# Substitutions in a minibinder against glutaredoxin-5

The target is mitochondrial monothiol glutaredoxin-5.

Target sequence: MQRLNILRTYSRLFSTSIQDKIKQTVQQNDIVVFMKGTVDRPMCGFSRAACQILYMNGVPRITGVNVLASDDFRQGVKEFTKWPTIPQIFVKGEFVGGADIILEMHQSGQLKSYLKDKGIQLEETDKDVLEPPKEQ

Starting binder sequence: DEELKRRAREVLRNFREEIKELSKEMGFIIAVLAREKGGKLTVLVIFKAEEGLKEIEKEIRKIFERLVKENGVSEKKVNLVIFPLSEKERKYNQ

Co-folded model of the target and the binder:
């Protein structure tokens, strides 16, 4: 019995396991950011910006996953979403987009309502300070 | 403290207005985020530009510092964080 056949089988199972790990991570955590670096030590400005935009909108906890720790994992995340860049943001298991999308949602005033509609319990922020006044 | 909250709101309102005008004049994209926690106001500014990042950052900081002074807000009670995002570097680096 050739050991090479067993190793090829394990290699395919490892690739499937990466996709399964990504799926479990985004389903088990309310907010997941696949990023360069970690939440405490972001390694690119766009990854840092994504986390800060979420925190400033009242997100209480972000699960940051450092894609630089494994090239297989980095490629697996891009294949999972069909999205070519990092960071990648998930809310309640759904892919939202990258840093530009989160920034655009904040600029348009849609980010907080989206998070609330997904069932995210936002920490209290001063809404009057964060949003422009509405016309009467 | 209610007076501090009122003065912080005035700083932030005026800052948003002036930063919006600056972004129109200089042609960059900007977002202003603010959060108050523990009696301290944190203002986060994120902007995207192809070049002139340092100059844009300096102008943003000048506006914020002036408004904080004009409204009598203690420097110990405010924190400005500016995140420049380079479109040139992003296109180059993925």
């Amino acid at each position: 019995m050739q050991r090479l056949n067993i190793l090829r089988t394990y290699s395919r199972l490892f690739s499937t396991s990466i996709q399964d790990k990504i799926k479990q991570t985004v389903q088990q955590n309310d907010i997941v950011v696949f990023m360069k670096g970690t939440v405490d030590r972001p390694m690119c400005g766009f990854s840092r910006a994504a986390c800060q935009i979420l925190y400033m909108n009242g997100v209480p906890r972000i699960t940051g996953v450092n894609v630089l720790a494994s090239d297989d994992f980095r490629q697996g995340v891009k294949e999972f979403t069909k999205w070519p860049t990092i960071p990648q943001i998930f809310v309640k298991g759904e892919f939202v987009g990258g840093a530009d999308i989160i920034l655009e949602m904040h600029q348009s005033g849609q980010l907080k309502s989206y998070l609330k509609d997904k069932g995210i319990q936002l920490e209290e922020t001063d809404k009057d300070v964060l949003e422009p006044p509405k016309e009467q | 403290d209610e007076e501090l909250k009122r003065r912080a709101r005035e700083v932030l309102r005026n800052f948003r207005e002036e930063i919006k005008e600056l972004s129109k004049e200089m042609g960059f994209i900007i977002a202003v985020l603010a959060r108050e926690k523990g009696g301290k106001l944190t203002v986060l500014v994120i902007f995207k530009a192809e070049e002139g990042l340092k100059e844009i950052e300096k102008e943003i900081r000048k506006i914020f510092e002036r408004l904080v002074k004009e409204n009598g807000v203690s420097e110990k009670k405010v924190n400005l964080v500016i995140f420049p995002l380079s479109e040139k570097e992003r296109k180059y680096n993925q």

Binding has not been measured; every structure and outcome here is a computed prediction.

## Step 1: p.Phe83Asn

Here is the call for p.Phe83Asn: predicted binding is sharply up. On the binder's third strand, Phe83 rests against target Arg48, Ala49 and Gln52. Asparagine instead forms hydrogen bonds with target Gln52 and the Gly45 backbone, suggesting that this site prefers a compact polar partner to an aromatic ring. The variant becomes the working design.

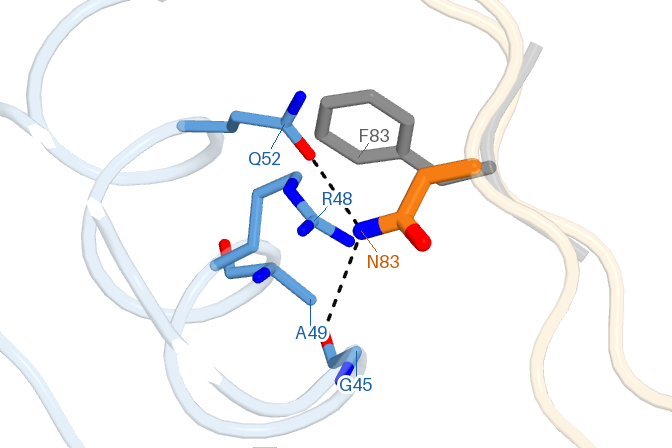
The p.Phe83Asn site, with the old side chain gray, the new one orange, and target Gly45, Arg48, Ala49 and Gln52 blue. The close-ups each come from a single predicted structure, whose polar contacts are dashed; the description keeps to bonds found in a majority of the models.

## Step 2: p.Arg9Phe

Status of p.Arg9Phe: modelled affinity is about that of the working design. In the binder's first helix, either residue lies against target Val129. The ring also reaches target Asp128, but a carboxylate probably offers it little. Arg9 stays.

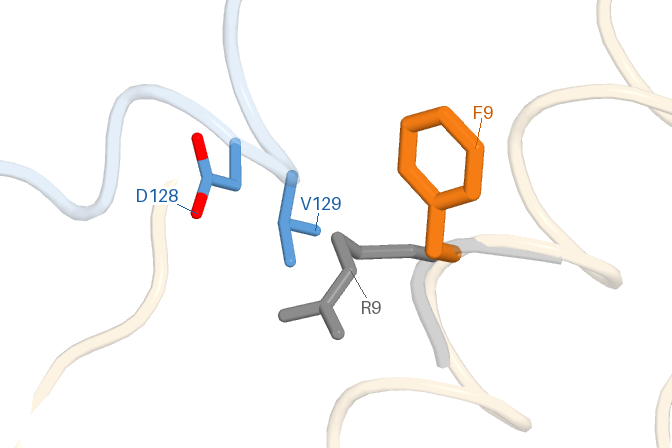
The p.Arg9Phe site beside target Asp128 and Val129.

## Step 3: p.Leu44Phe/p.Asn93Asp

Bearing p.Leu44Phe/p.Asn93Asp, the binder is predicted to bind less strongly. On its second strand, Phe44 covers target Gln52 and Met56, as leucine does. In its third helix, Asp93 trades a backbone hydrogen bond to target Arg74 for a salt bridge with target Lys36. These contacts do not clearly explain the decline, and the pair is dropped.

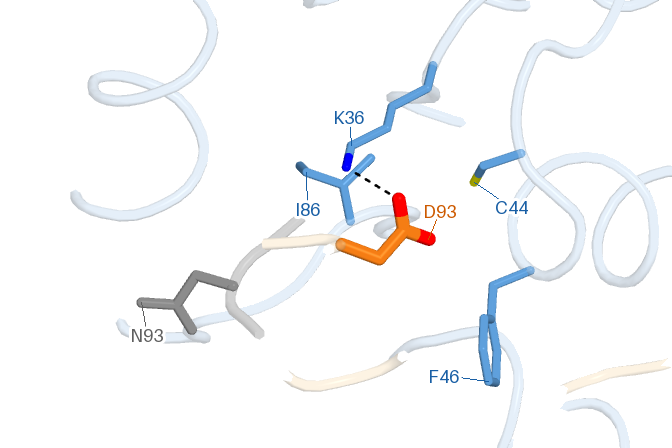
The p.Asn93Asp site near target Lys36, Cys44, Phe46 and Ile86, with the old binder overlaid on the new pose.

## Step 4: p.Ile30Leu/p.Leu33Ser

For p.Ile30Leu/p.Leu33Ser, the call is that computed binding is down. On the binder's first strand, position 30 keeps its backbone hydrogen bond to target Gln107. Leu33 spans target Ile53, Met56 and His106, whereas serine reaches only Met56, and the binder shifts. Lost nonpolar coverage is a plausible cause, though neither substitution is tested alone. Both are discarded.

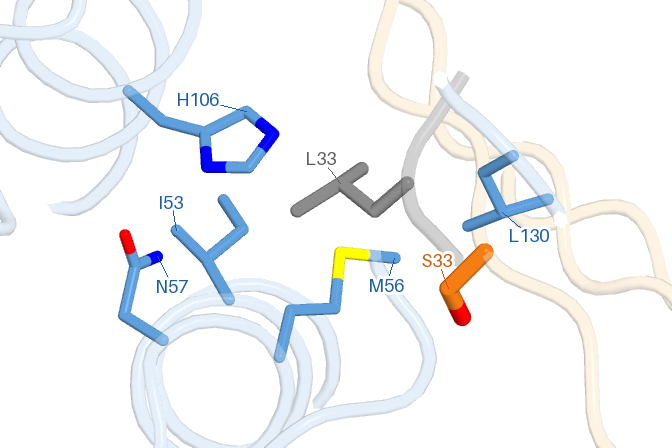
The p.Leu33Ser site with target Ile53, Met56 and His106.

## Step 5: p.Ala34Lys/p.Asn83Asp

Status of p.Ala34Lys/p.Asn83Asp: predicted affinity is greatly diminished versus the working design. Binder Lys34, on the first strand, only grazes the target. Asp83 lies against target Arg48 but loses the hydrogen bonds to Gly45 and Gln52, perhaps because a carboxylate lacks the amide's donor group. Either substitution may contribute, and neither is kept.

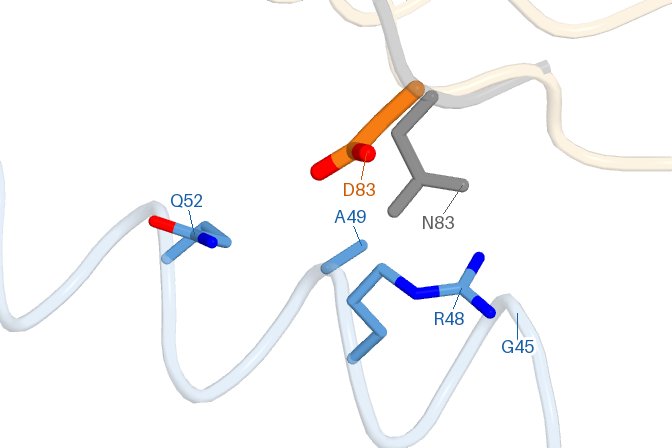
The p.Asn83Asp site with target Gly45, Arg48, Ala49 and Gln52.

## Step 6: p.Glu36Tyr

With p.Glu36Tyr, the binder is expected to bind more strongly. Glu36, on its first strand, puts a negative charge near target Asp126. Tyrosine lies against target Asp126 and Val129, while its backbone hydrogen-bonds to Thr125 and the Asp126 backbone. Binder Lys5 and Arg9 also gain contacts along this stretch. Relief of repulsion probably helps the backbones pair. Tyr36 joins the working design.

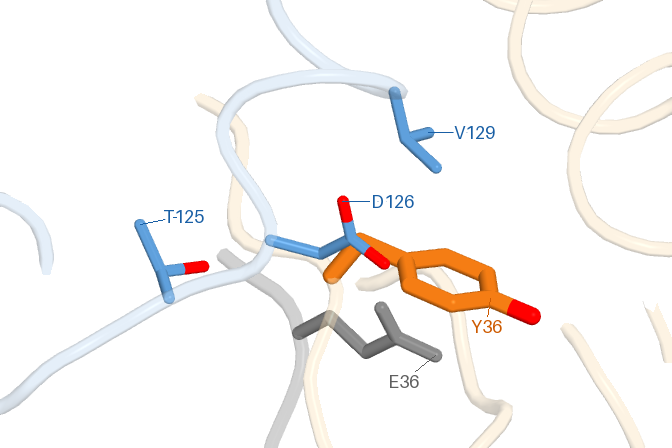
The p.Glu36Tyr site beside target Thr125, Asp126 and Val129.

## Step 7: p.Tyr36Leu

Here is the call for p.Tyr36Leu: modelled binding is down. Leucine still touches target Val129, but the backbone hydrogen bonds to target Thr125 and Asp126 disappear. An uncharged side chain is apparently not enough to hold the two chains in register. Tyr36 remains.

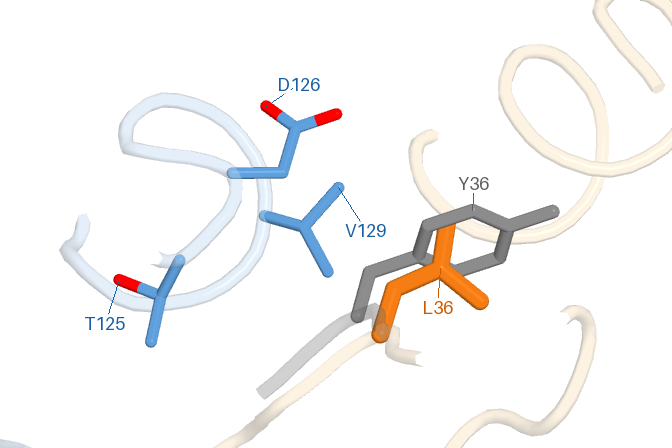
The p.Tyr36Leu site with target Thr125, Asp126 and Val129.

## Step 8: p.Tyr36Thr/p.Gln94Asp

Status of p.Tyr36Thr/p.Gln94Asp: predicted affinity is roughly retained. Binder Thr36 preserves the backbone pairing with target Asp126 and bonds to that backbone through its hydroxyl too. At the binder's terminus, Asp94 exchanges contacts with target Arg74, Thr85 and Ile86 for a salt bridge to Lys36 and a backbone hydrogen bond to Lys78. Pairing may matter more than the ring, although the substitutions could offset each other. Neither is adopted.

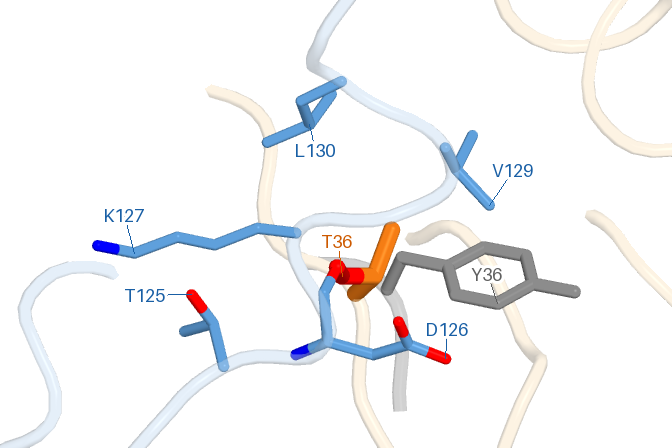
The p.Tyr36Thr site with target Thr125, Asp126, Val129 and Leu130.

## Step 9: p.Arg35Pro

Bearing p.Arg35Pro, the binder has weaker computed binding. On its first strand, Arg35 hydrogen-bonds to the target's Tyr55 backbone, pairs with Glu123 and touches Met56. Proline keeps only the Met56 contact, and binder Lys5 and Arg9 lose contacts too. The cost may come from proline's constrained backbone, which suits strands poorly, rather than from the missing charge. Arg35 stays.

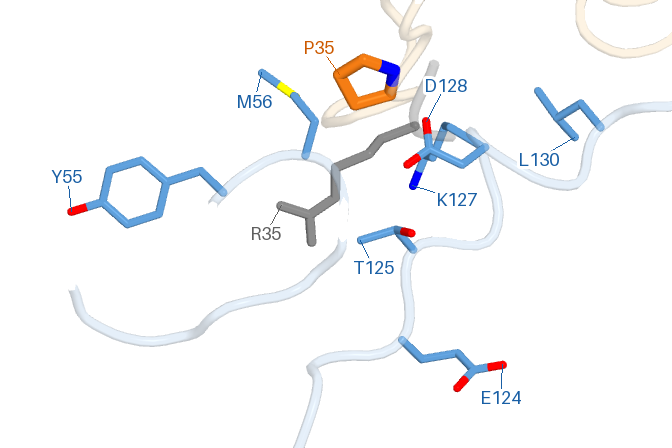
The p.Arg35Pro site near target Tyr55, Met56 and Thr125.

## Step 10: p.Val32Lys/p.Ala34Phe

The call for p.Val32Lys/p.Ala34Phe is that predicted binding is down. Both original residues, on the binder's first strand, scarcely reach the target. Lys32 gains a backbone hydrogen bond to target His106, and Phe34 meets target Leu130 and Glu131. Losses elsewhere, including binder Lys37's salt bridge with target Glu123, may outweigh these additions. The pair is set aside.

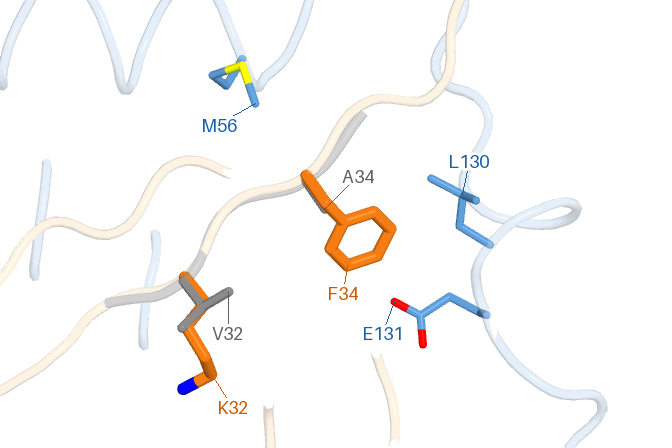
The p.Val32Lys/p.Ala34Phe sites with target Met56, Leu130 and Glu131.

## Step 11: p.Ala8Ile/p.Arg35Val

Status of p.Ala8Ile/p.Arg35Val: modelled affinity is diminished. In the binder's first helix, Ile8 makes fuller contact with target Val129. Val35 touches target Met56 and Thr125 but lacks arginine's polar links, while binder Lys5 loses target Asp126 and binder Thr42 loses target Met56. The cost cannot be assigned to one substitution, and both are dropped.

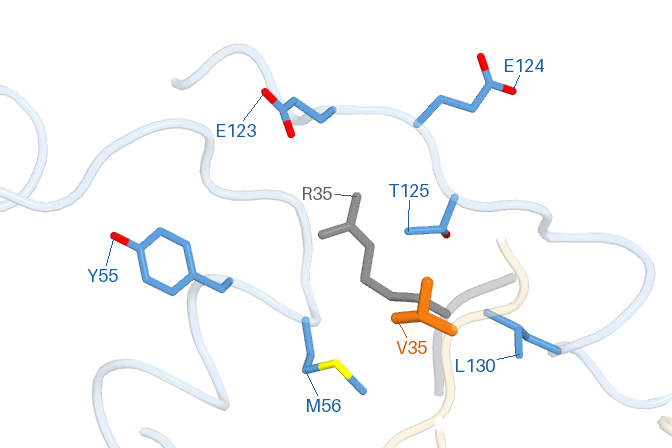
The p.Arg35Val site with target Tyr55, Met56, Glu123 and Thr125.

## Step 12: p.Ile30Pro/p.Lys48Phe

Carrying p.Ile30Pro/p.Lys48Phe, the binder is predicted to bind more strongly. Position 30 only brushes target Gln107, before and after. On the binder's second strand, Phe48 gives up lysine's salt bridge with target Asp100 to settle against target Phe46 and Leu103. Binder Glu89 also engages target Gly45 and Phe46. Nonpolar burial plausibly repays the lost ion pair, though proline may contribute. Both enter the working design.

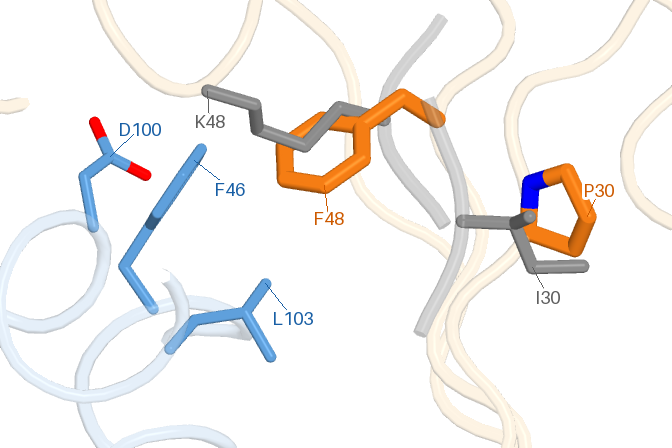
The p.Ile30Pro/p.Lys48Phe sites with target Phe46, Asp100 and Leu103.

## Step 13: p.Leu33Phe/p.Lys37Ala

Here is the call for p.Leu33Phe/p.Lys37Ala: computed binding is essentially flat. Binder Phe33 keeps leucine's partners and adds target Leu103. Farther along the strand, Ala37 forfeits the salt bridge to target Glu123, as does binder Arg35. Gains and losses may cancel, or each may be small. The working design is unchanged.

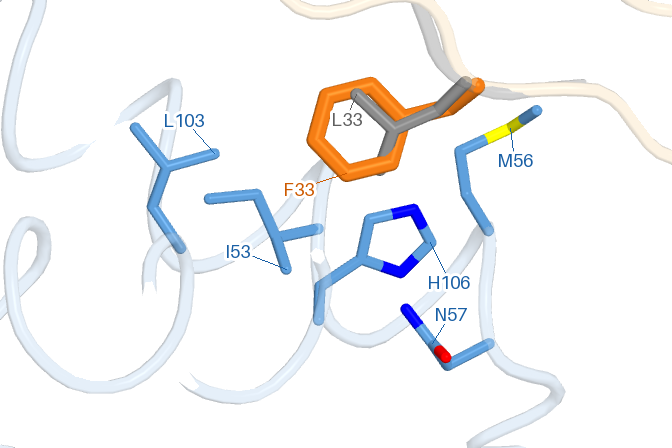
The p.Leu33Phe site among target Ile53, Met56, Leu103 and His106.

## Step 14: p.Asn83His

Status of p.Asn83His: predicted affinity is diminished versus the working design. Histidine keeps contact with target Arg48 but loses the hydrogen bonds to Gly45 and Gln52. Although polar, its ring presumably cannot place donor and acceptor where the smaller amide does. Asn83 stays.

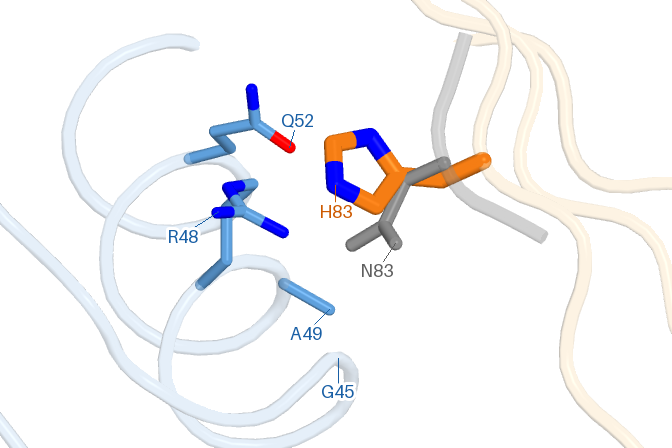
The p.Asn83His site with target Gly45, Arg48, Ala49 and Gln52.

## Step 15: p.Arg35Ser

Bearing p.Arg35Ser, the binder is expected to bind with about the same strength. Serine touches target Met56 but loses the links to target Tyr55 and Glu123, which therefore appear dispensable. Unlike the proline and valine variants, this one loses no contacts elsewhere, possibly explaining the difference. The working design keeps Arg35.

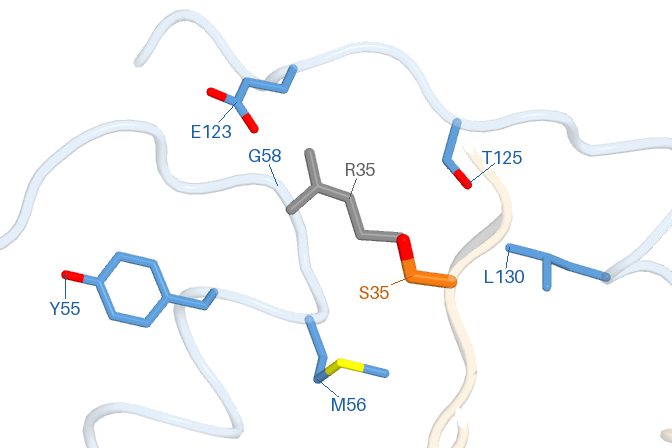
The p.Arg35Ser site near target Tyr55, Met56 and Glu123.

## Step 16: p.Ala34Met/p.Arg35Tyr

For p.Ala34Met/p.Arg35Tyr, the call is that modelled binding is steeply down. Binder Met34 makes only glancing contact, and Tyr35 retains just target Met56. Binder Lys5 loses its hold on target Asp126 and Val129. Added bulk may unsettle this region, but the two effects are not separated. Neither substitution is kept.

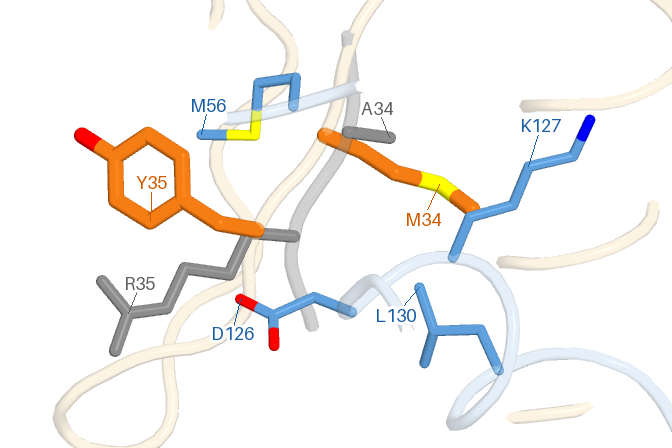
The p.Ala34Met/p.Arg35Tyr sites near target Met56, Asp126, Lys127 and Leu130, with the old binder overlaid on the new pose.

## The final design

The best design overall carries p.Ile30Pro/p.Glu36Tyr/p.Lys48Phe/p.Asn83 in place of Phe83, the combination reached in step 12. Its predicted binding is far better than that of the starting binder, and its interface is modelled with confidence.

Final sequence: DEELKRRAREVLRNFREEIKELSKEMGFIPAVLARYKGGKLTVLVIFFAEEGLKEIEKEIRKIFERLVKENGVSEKKVNLVINPLSEKERKYNQ

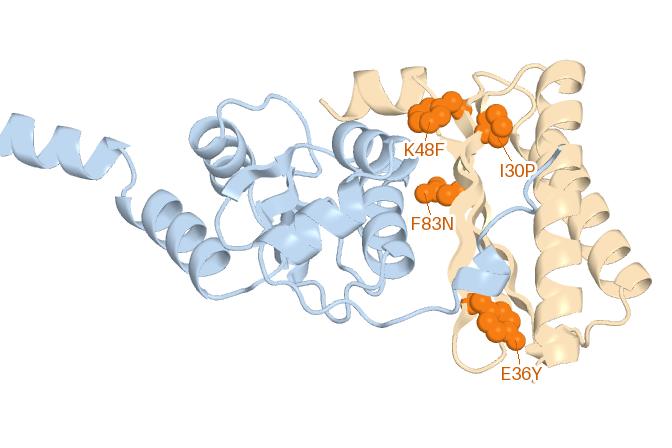
The whole final complex, with the target pale blue, the binder pale orange and side chains that differ from the start as orange spheres.

## What the target wants from a binder

The predictions favor a small neutral amide at binder position 83, bonding to target Gly45 and Gln52. At binder position 36, they favor a residue that supports backbone pairing with target Asp126: tyrosine, or possibly threonine.

They also favor nonpolar coverage of the target's helices, with binder Leu33 or perhaps phenylalanine over target Ile53 and Met56, and binder Phe48 against target Phe46 and Leu103. This evidence comes from paired substitutions. Binder position 35 accepts arginine or serine, so its salt bridge appears optional.

In the binder, the predictions disfavor phenylalanine or histidine at 83, glutamate or leucine at 36, and proline at 35. Asp83, Ser33, Val35, Tyr35 and large residues at 34 also warrant caution, although each appears only alongside another substitution.